# Editing a minibinder against a Pseudonocardiaceae tail terminator

The binder covered a surface of the tail terminator made up of a short, charged stretch, a run of helix and loop rich in small and nonpolar residues, and neighboring strands.

Target sequence: MPVSLEPLVFPDVEQAVAEFLRARPELSGVPVGSSVPPGFDGTQRAVVLTRLGGVYLDDDRLDNAEVRLDSYGPDKTAAHAVALAVRGVLPLLGVSGGTVFPDVTELQGPCFVLDRRHSDANRYVMRYRFAAQVVSRSA

Starting binder, 69 residues: SLLIEQIAPVSRSRAEDFIYILRKRYKELPGARVDPRYRVLEAAITENGNIFAALRDKEGNYYIAKLRQ

Backbone model:
């Protein structure tokens, strides 16, 4: 039997998680994406997702993505509230953006770190692992 | 009977790949039942206690669903 040589399709985990978060009423009016929103000067609420790595094990068809989530606000309390809203809804993620997430694991809860690249913006950093289904491309 | 919390239509091949994941990685949940519009092809409890299933309807469409008690 010939073995399929079709490449695996790895999900864009940042895009899929961002899409889920953007649909949440708990984050209404908060931009969520893979980069800061246009015109960001550190005074606005925002959530930014950055994939840091993770591992795909050949036989599991799961991409175990480690993602940093940066939560911003105009002051420490506002940034913390954004982070807590994200923390509260992430366990609800199951399917989003054409991607299936069997597991979502908190690796590090909210940690306050000023963002010196954005005018010392108030920021809470979290780290999560998203287990995302990898599929074979159908031909 | 379990309740469907989230559901997405998927291709047959994607459903088959997901059945493989459920059987290989997670604790199978035999005899799981949902809304009778769907046949449960496979269900399992994931590492963090989520319940996921691959489903098929009477028209032959395939789905992946997150379930809850």
């Amino acid at each position: 039997m010939p073995v399929s040589l079709e490449p695996l399709v790895f999900p864009d985990v940042e895009q899929a998680v961002a899409e889920f978060l953007r649909a949440r009423p708990e984050l209404s009016g908060v931009p969520v994406g893979s980069s800061v929103p246009p015109g960001f000067d550190g005074t606005q609420r925002a959530v930014v997702l950055t994939r840091l790595g993770g591992v795909y094990l050949d036989d599991d068809r799961l991409d175990n993505a480690e993602v940093r989530l940066d939560s911003y606000g105009p002051d420490k309390t506002a940034a913390h509230a954004v982070a807590l809203a994200v923390r509260g809804v992430l366990p609800l993620l199951g399917v989003s953006g054409g991607t299936v997430f069997p597991d979502v694991t908190e690796l590090q809860g909210p940690c306050f770190v000023l963002d010196r690249r954005h005018s010392d913006a108030n920021r809470y950093v979290m780290r999560y692992r998203f287990a995302a289904q990898v599929v074979s491309r159908s031909a | 009977s379990l309740l469907i919390e989230q559901i997405a239509p998927v291709s047959r091949s994607r459903a088959e790949d997901f059945i493989y994941i459920l059987r290989k990685r997670y604790k199978e949940l035999p005899g799981a039942r949902v809304d009778p519009r769907y046949r449960v092809l496979e269900a399992a409890i994931t590492e963090n206690g989520n319940i996921f299933a691959a489903l098929r309807d009477k028209e032959g469409n395939y789905y992946i669903a997150k379930l809850r008690q």

Every structure and outcome here was computed, not measured. Each trial edited the parent sequence, the best design so far, and was compared with it.

## Trial 1: I64L

In the binder's fourth strand, I64 packed against target V100. Following I64L, the binder was predicted to bind far less tightly. Leucine still reached V100, but binder N48 and N50 lost hydrogen bonds to target T105 and P102. Isoleucine's branched shape may have held the sheet in a better position.

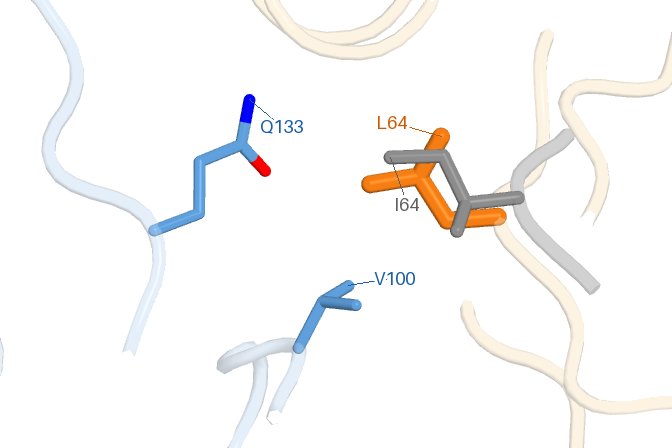
I64L near target V100 and Q133, with the old side chain gray, the new one orange and target residues blue. Here and below, any dashes link polar atoms that lie close in one sampled model; the text counts only contacts that most of the models share.

## Trial 2: K24R/R25A/N50A

The binder's helical K24 formed salt bridges with target D59 and D60, while R25 paired with D60 and touched L62. Its strand residue N50 hydrogen-bonded to the target P102 backbone. When these edits were modeled, the complex was destabilized. R24 kept both bridges, but A25 lost contact and A50 only grazed P102, making the alanines the likelier cause.

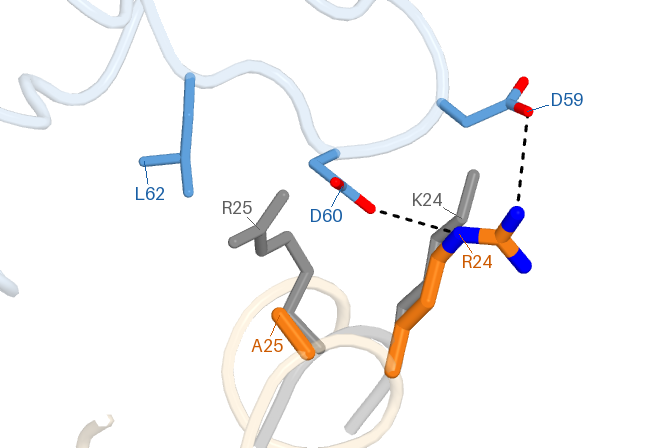
K24R and R25A beside target D59, D60 and L62.

## Trial 3: R14Y/I21Q/T46I

Binder R14, in the helix, hydrogen-bonded to target G98 and Q133 and touched V135. I21 lay against target D60, R61 and L62, and T46 bonded to P102 and D103. Together, the edits impaired predicted binding. Y14 found the target V100 backbone, but Q21 retained only R61 and I46 made no hydrogen bonds. No single edit could be blamed.

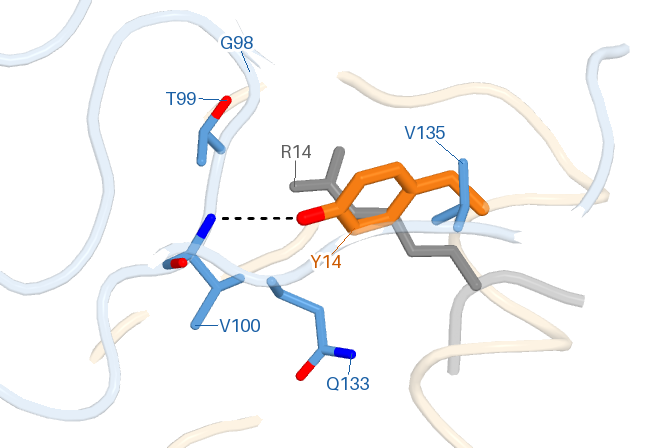
R14Y among target G98, V100, Q133 and V135.

## Trial 4: Y26T

The binder's loop residue Y26 rested on target P102 and hydrogen-bonded to D103. The Y26T variant was predicted to bind much less strongly. The model could not place it reliably on the target. Aromatic rings stack well on proline, and threonine was perhaps too short to substitute.

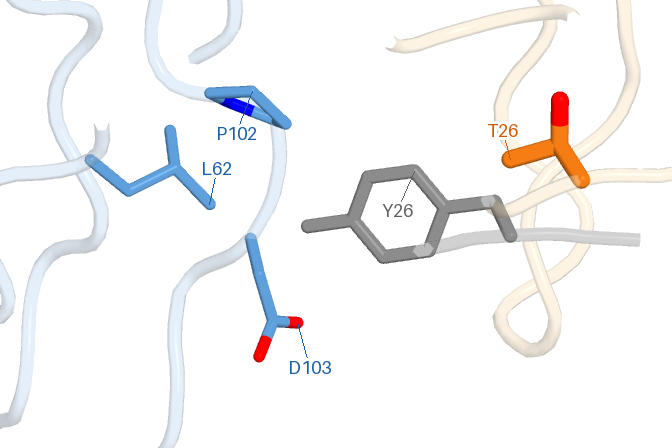
Y26T near target L62, P102 and D103.

## Trial 5: R14K/R25A/F52K

Binder R14 contacted target G98, Q133 and V135, R25 paired with D60, and F52, in the third strand, covered G94, V100 and P102. For this variant, expected binding was far weaker than the parent's. No dependable complex emerged. Putting lysine on a nonpolar patch was plausibly costly, though the other edits may have contributed.

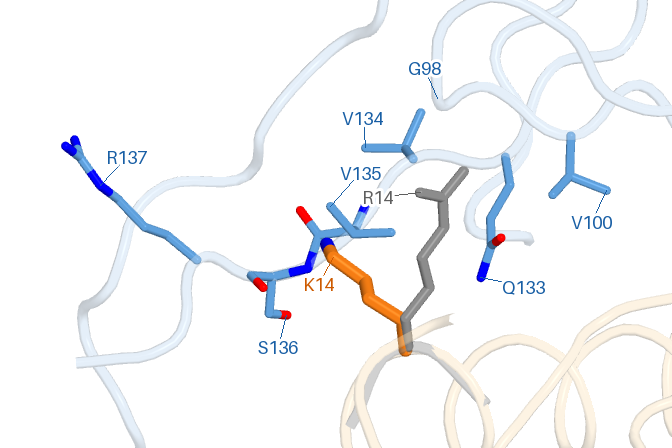
R14K, laid onto the earlier design's pose, near target G98, Q133 and V135.

## Trial 6: I7T/E47A/I64F

Binder I7 had no lasting contact, E47 made a backbone hydrogen bond to the like-charged target D103, and I64 touched V100. The model suggested that these edits lowered affinity. T7 brushed target V95, A47 kept the backbone bond, and F64 added Q133. However, binder T46 and N48 lost bonds to D103, which may have outweighed any relief of repulsion.

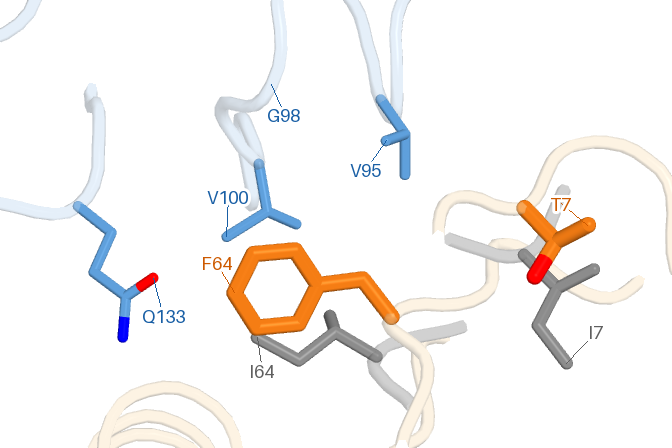
I64F and I7T with target V95, V100 and Q133.

## Trial 7: Y26L

This edit again replaced the binder tyrosine that met target P102 and D103. Following Y26L, predicted binding was much looser. As with threonine, the model found no convincing placement. Nonpolar bulk alone seemed insufficient, pointing to tyrosine's flat ring, its hydroxyl, or both.

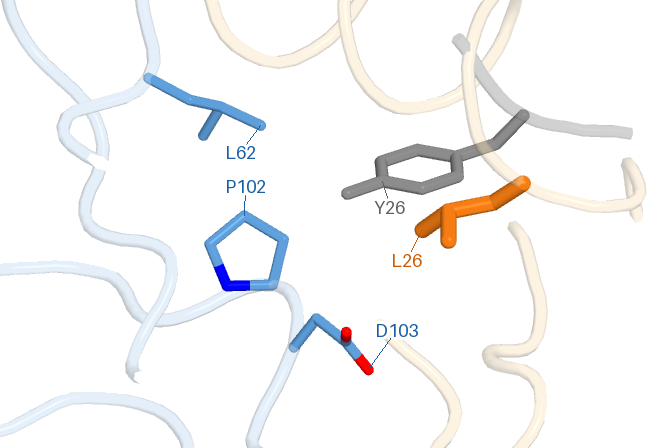
Y26L near target L62, P102 and D103.

## Trial 8: R14F

Binder R14 hydrogen-bonded to target Q133 and the G98 backbone and leaned on V135. When R14F was modeled, the complex was stabilized. Phenylalanine kept the backbone bond to Q133 and packed against target T99, V100, Q133 and V135. This broader packing probably repaid the lost side-chain bonds. The variant became the parent sequence.

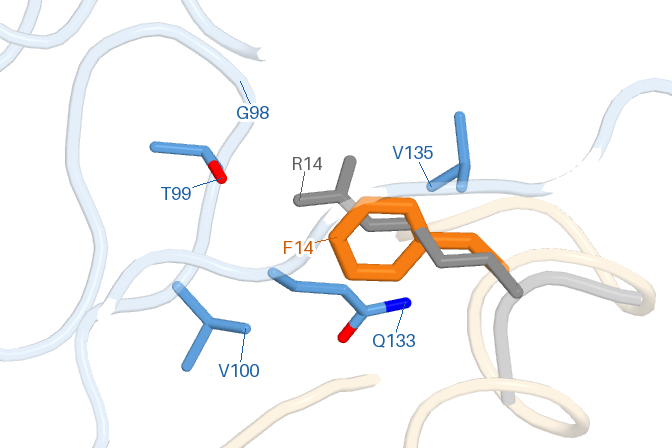
R14F among target T99, V100, Q133 and V135.

## Trial 9: F52Y

Binder F52 sat on target G94, V100 and P102. Introducing F52Y had little effect on predicted binding. Tyrosine gained a hydrogen bond to the target F101 backbone but left G94, while binder Q6 and K66 each lost a backbone partner. Gains and losses apparently canceled, and the parent kept F52.

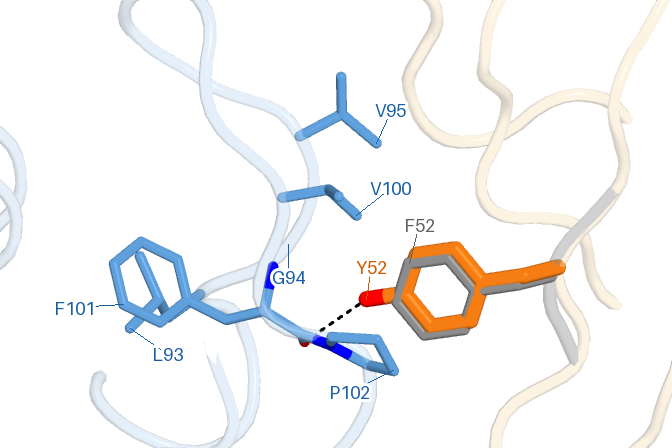
F52Y beside target G94, V100, F101 and P102.

## Trial 10: R25E

Binder R25 formed a salt bridge with target D60. The R25E variant was computed to bind far less strongly. Glutamate still lay against D60, so an attraction had become a repulsion, the likely source of the penalty.

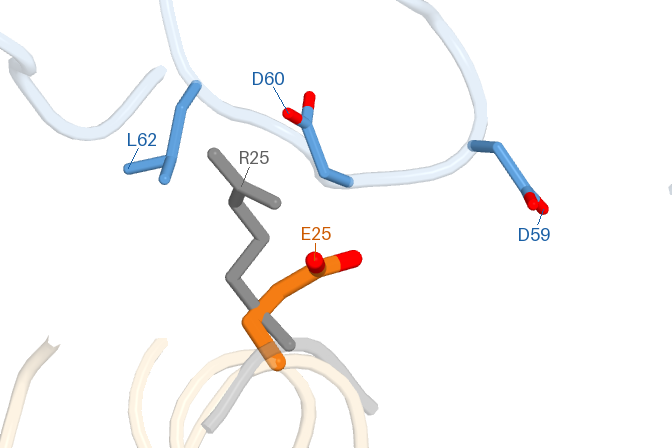
R25E facing target D59, D60 and L62.

## Trial 11: F14Y/T46R

Binder F14 packed on target T99, V100, Q133 and V135, and T46, in the second strand, hydrogen-bonded to P102 and D103. For this pair, expected binding was much weaker than the parent's. Y14 traded T99 packing for a bond to the V100 backbone. R46 formed no salt bridge with D103, and both it and binder Y26 lacked the earlier hydrogen bonds there. Crowding was possible, but neither edit was isolated.

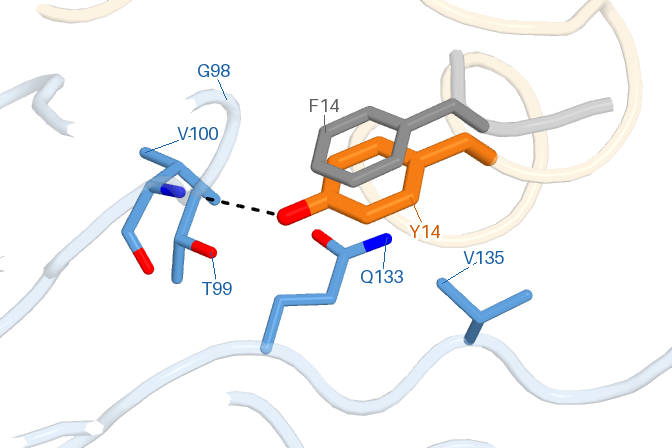
F14Y among target T99, V100, Q133 and V135.

## Trial 12: F14Q/F52W

Binder F14 lay across target T99, V100, Q133 and V135, and F52 across G94, V100 and P102. The model suggested that these edits raised affinity. Q14 hydrogen-bonded to Q133 through both side chain and backbone. W52 extended its packing to target V95 and bonded to the P102 backbone. Wider coverage and new hydrogen bonds may both have helped, even though binder Y26 let go of D103. Both edits entered the parent sequence.

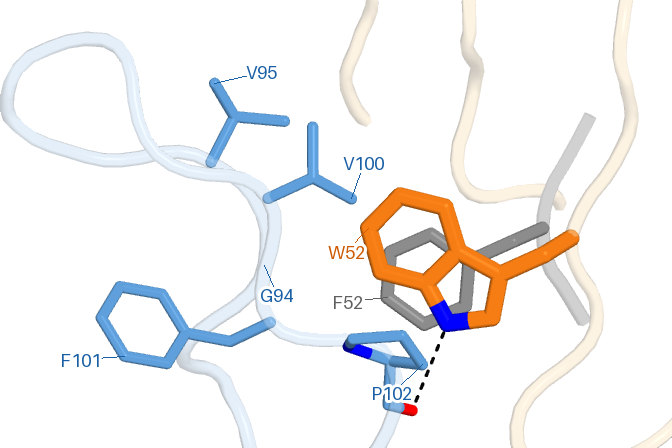
F52W over target G94, V95, V100 and P102.

## Trial 13: E47R/N48F

In a binder loop, E47 only skimmed target D103, whereas N48 packed on it and hydrogen-bonded to T105 and the V104 backbone. Following these edits, the binder was predicted to bind far less tightly. R47 touched D103 and T105 without a salt bridge, and F48 scarcely reached V104. This polar strand probably needed the bonds that asparagine supplied.

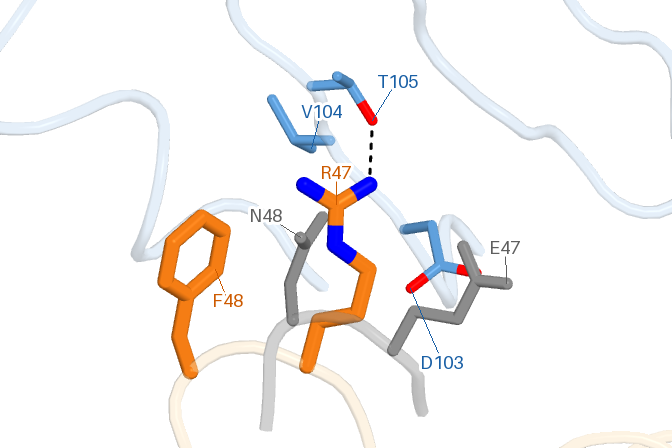
N48F and E47R along target D103, V104 and T105.

## Trial 14: P9K/E28R/I45T

Binder P9 and I45, in strands, and E28, in a loop, had no lasting target contacts. When the three edits were modeled, the complex was stabilized. The replacements made no lasting contacts either, so the interface did not explain the gain. A better-formed sheet or added positive charge might have contributed. All three were carried forward.

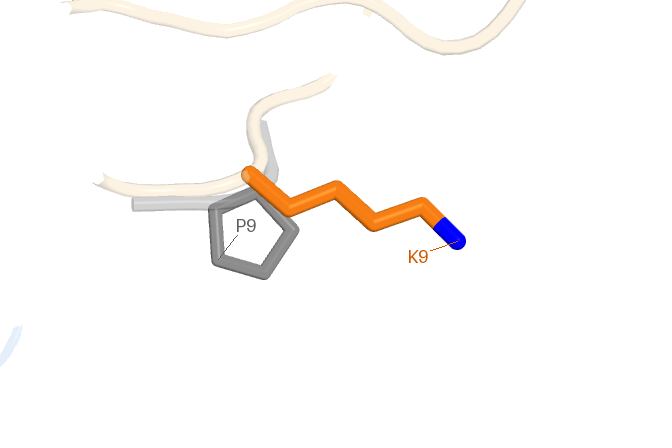
P9K, with no target residue close enough to be drawn.

## Trial 15: Q14R/I19V/W52F

Binder Q14 engaged target Q133 and V135, I19 stayed clear of the interface, and W52 spanned G94, V95 and V100 through P102. Introduced together, the edits impaired predicted binding. R14 regained the target G98 backbone and V19 touched nothing, while F52 gave up V95, F101 and the bond to P102. This was consistent with a benefit from tryptophan, without isolating it.

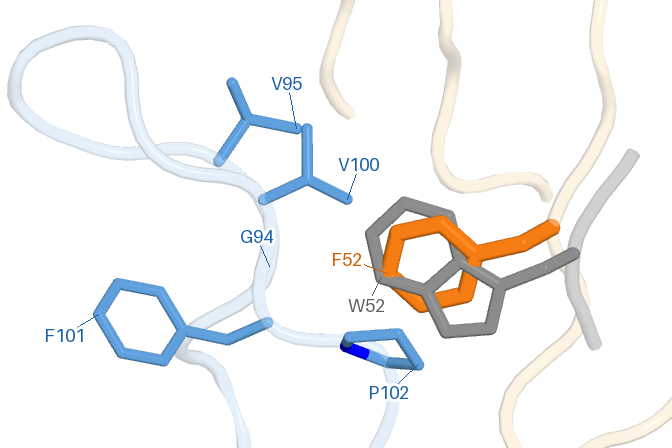
W52F over target G94, V95, V100, F101 and P102.

## Trial 16: A8V/Y20L/K66L

Binder A8 packed on target V95, Y20 grazed D59 and D60, and K66 hydrogen-bonded to the P91 backbone. The variant was predicted to bind less strongly. V8 kept V95, L20 made no lasting contact, and L66 merely brushed target L92 and G94. Leucine's side chain cannot donate a hydrogen bond, one possible contribution to the loss.

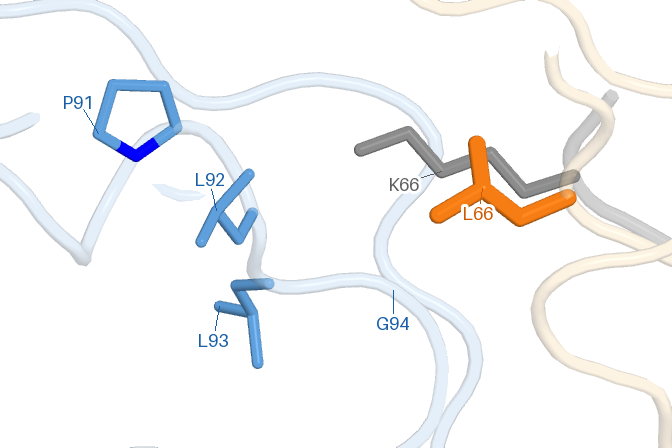
K66L near target P91, L92 and G94.

## Trial 17: Q6L/T46S

In the binder's first strand, Q6 hydrogen-bonded to the backbone of target L92, G94 and V95. T46 packed on target P102 and D103 and bonded to the latter. For this variant, expected binding was far weaker than the parent's. L6 only packed on V95, and S46 kept its bond but lost its packing. Either loss could have mattered.

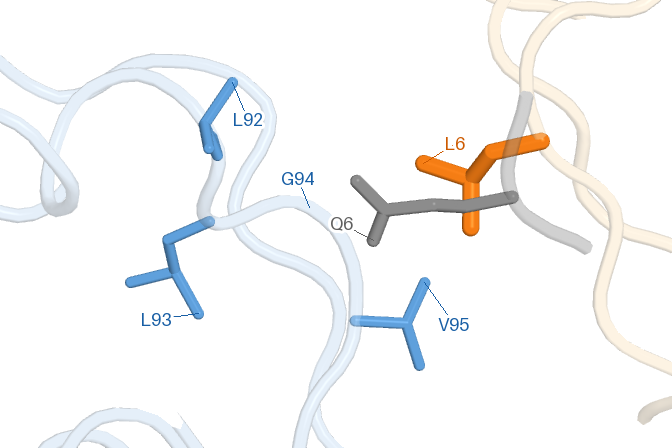
Q6L beside target L92, G94 and V95.

## Trial 18: Q6L

Here binder Q6, bonded to the target backbone at L92, G94 and V95, was replaced alone. The model suggested that Q6L left affinity much lower. Leucine hardly reached G94 and V95, and binder D17 lost its salt bridge to target R61. This edit was therefore sufficient for a large predicted loss, probably because the loop's backbone needed a polar partner.

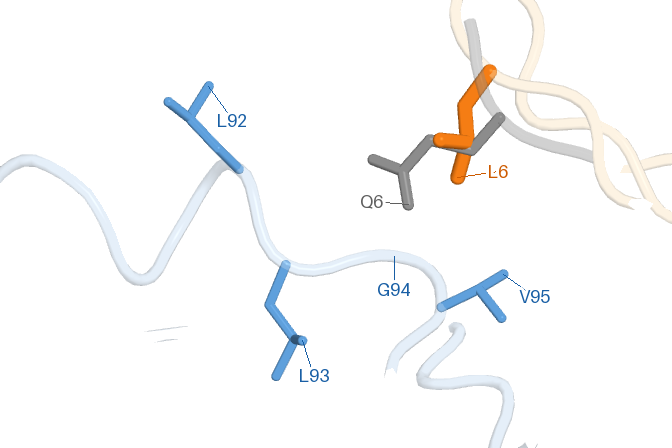
Q6L against the target loop at L93, G94 and V95.

## Trial 19: I21E

From the binder helix, I21 packed against target R61, L62 and Q133. Following I21E, predicted binding was far looser. Glutamate left all three and lay against target D60, forming no salt bridge with R61. It likely sacrificed nonpolar packing while bringing negative charge to an acidic edge.

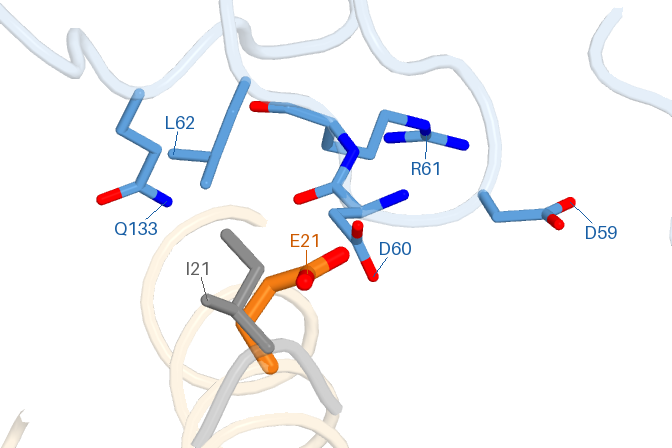
I21E near target D60, R61, L62 and Q133.

## The resulting design

The best design came from trial 14 and differed from the start by P9K/R14Q/E28R/I45T/F52W. It was predicted to bind far better than the starting binder, with a confidently modeled interface.

Final sequence: SLLIEQIAKVSRSQAEDFIYILRKRYKRLPGARVDPRYRVLEAATTENGNIWAALRDKEGNYYIAKLRQ

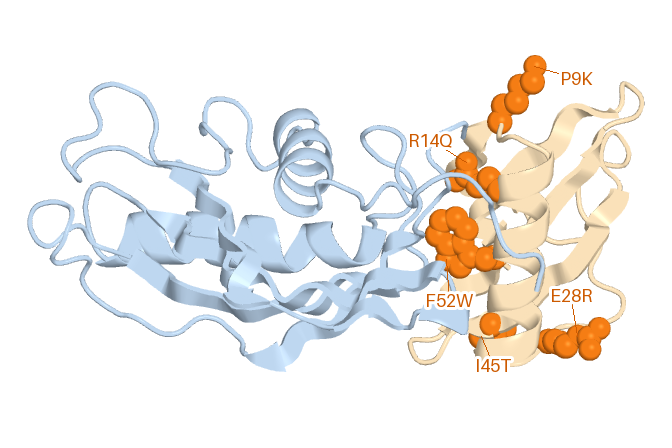
The whole final complex, with the target pale blue, the binder pale orange and side chains that differ from the start as orange spheres.

## What this target wants from a binder

The predictions favored a nonpolar center over target V95, V100 and P102, supplied by binder A8, F18, Y26, W52 and I64. Position 52 suited aromatic rings, with tryptophan in the best design. Position 26 favored tyrosine over threonine or leucine, and even leucine substituted poorly for isoleucine at 64. Near target Q133 and V135, phenylalanine improved on arginine at binder position 14, and glutamine served well alongside W52.

Around that center, the models favored polar partners: binder Q6 and K66 for the target backbone between P91 and V95, and binder T46, N48 and N50 for target P102 through T105. Of these, only Q6 was tested alone. At target D59 through L62, they favored positive binder residues at 24 and 25, nonpolar I21, and D17 opposite target R61.

The changes to avoid, by these predictions, were negative charge near target D60, loss of the ring at binder position 26, and nonpolar replacements for side chains that hydrogen-bonded to the target's backbone at the L92 to V95 loop or the V104 strand.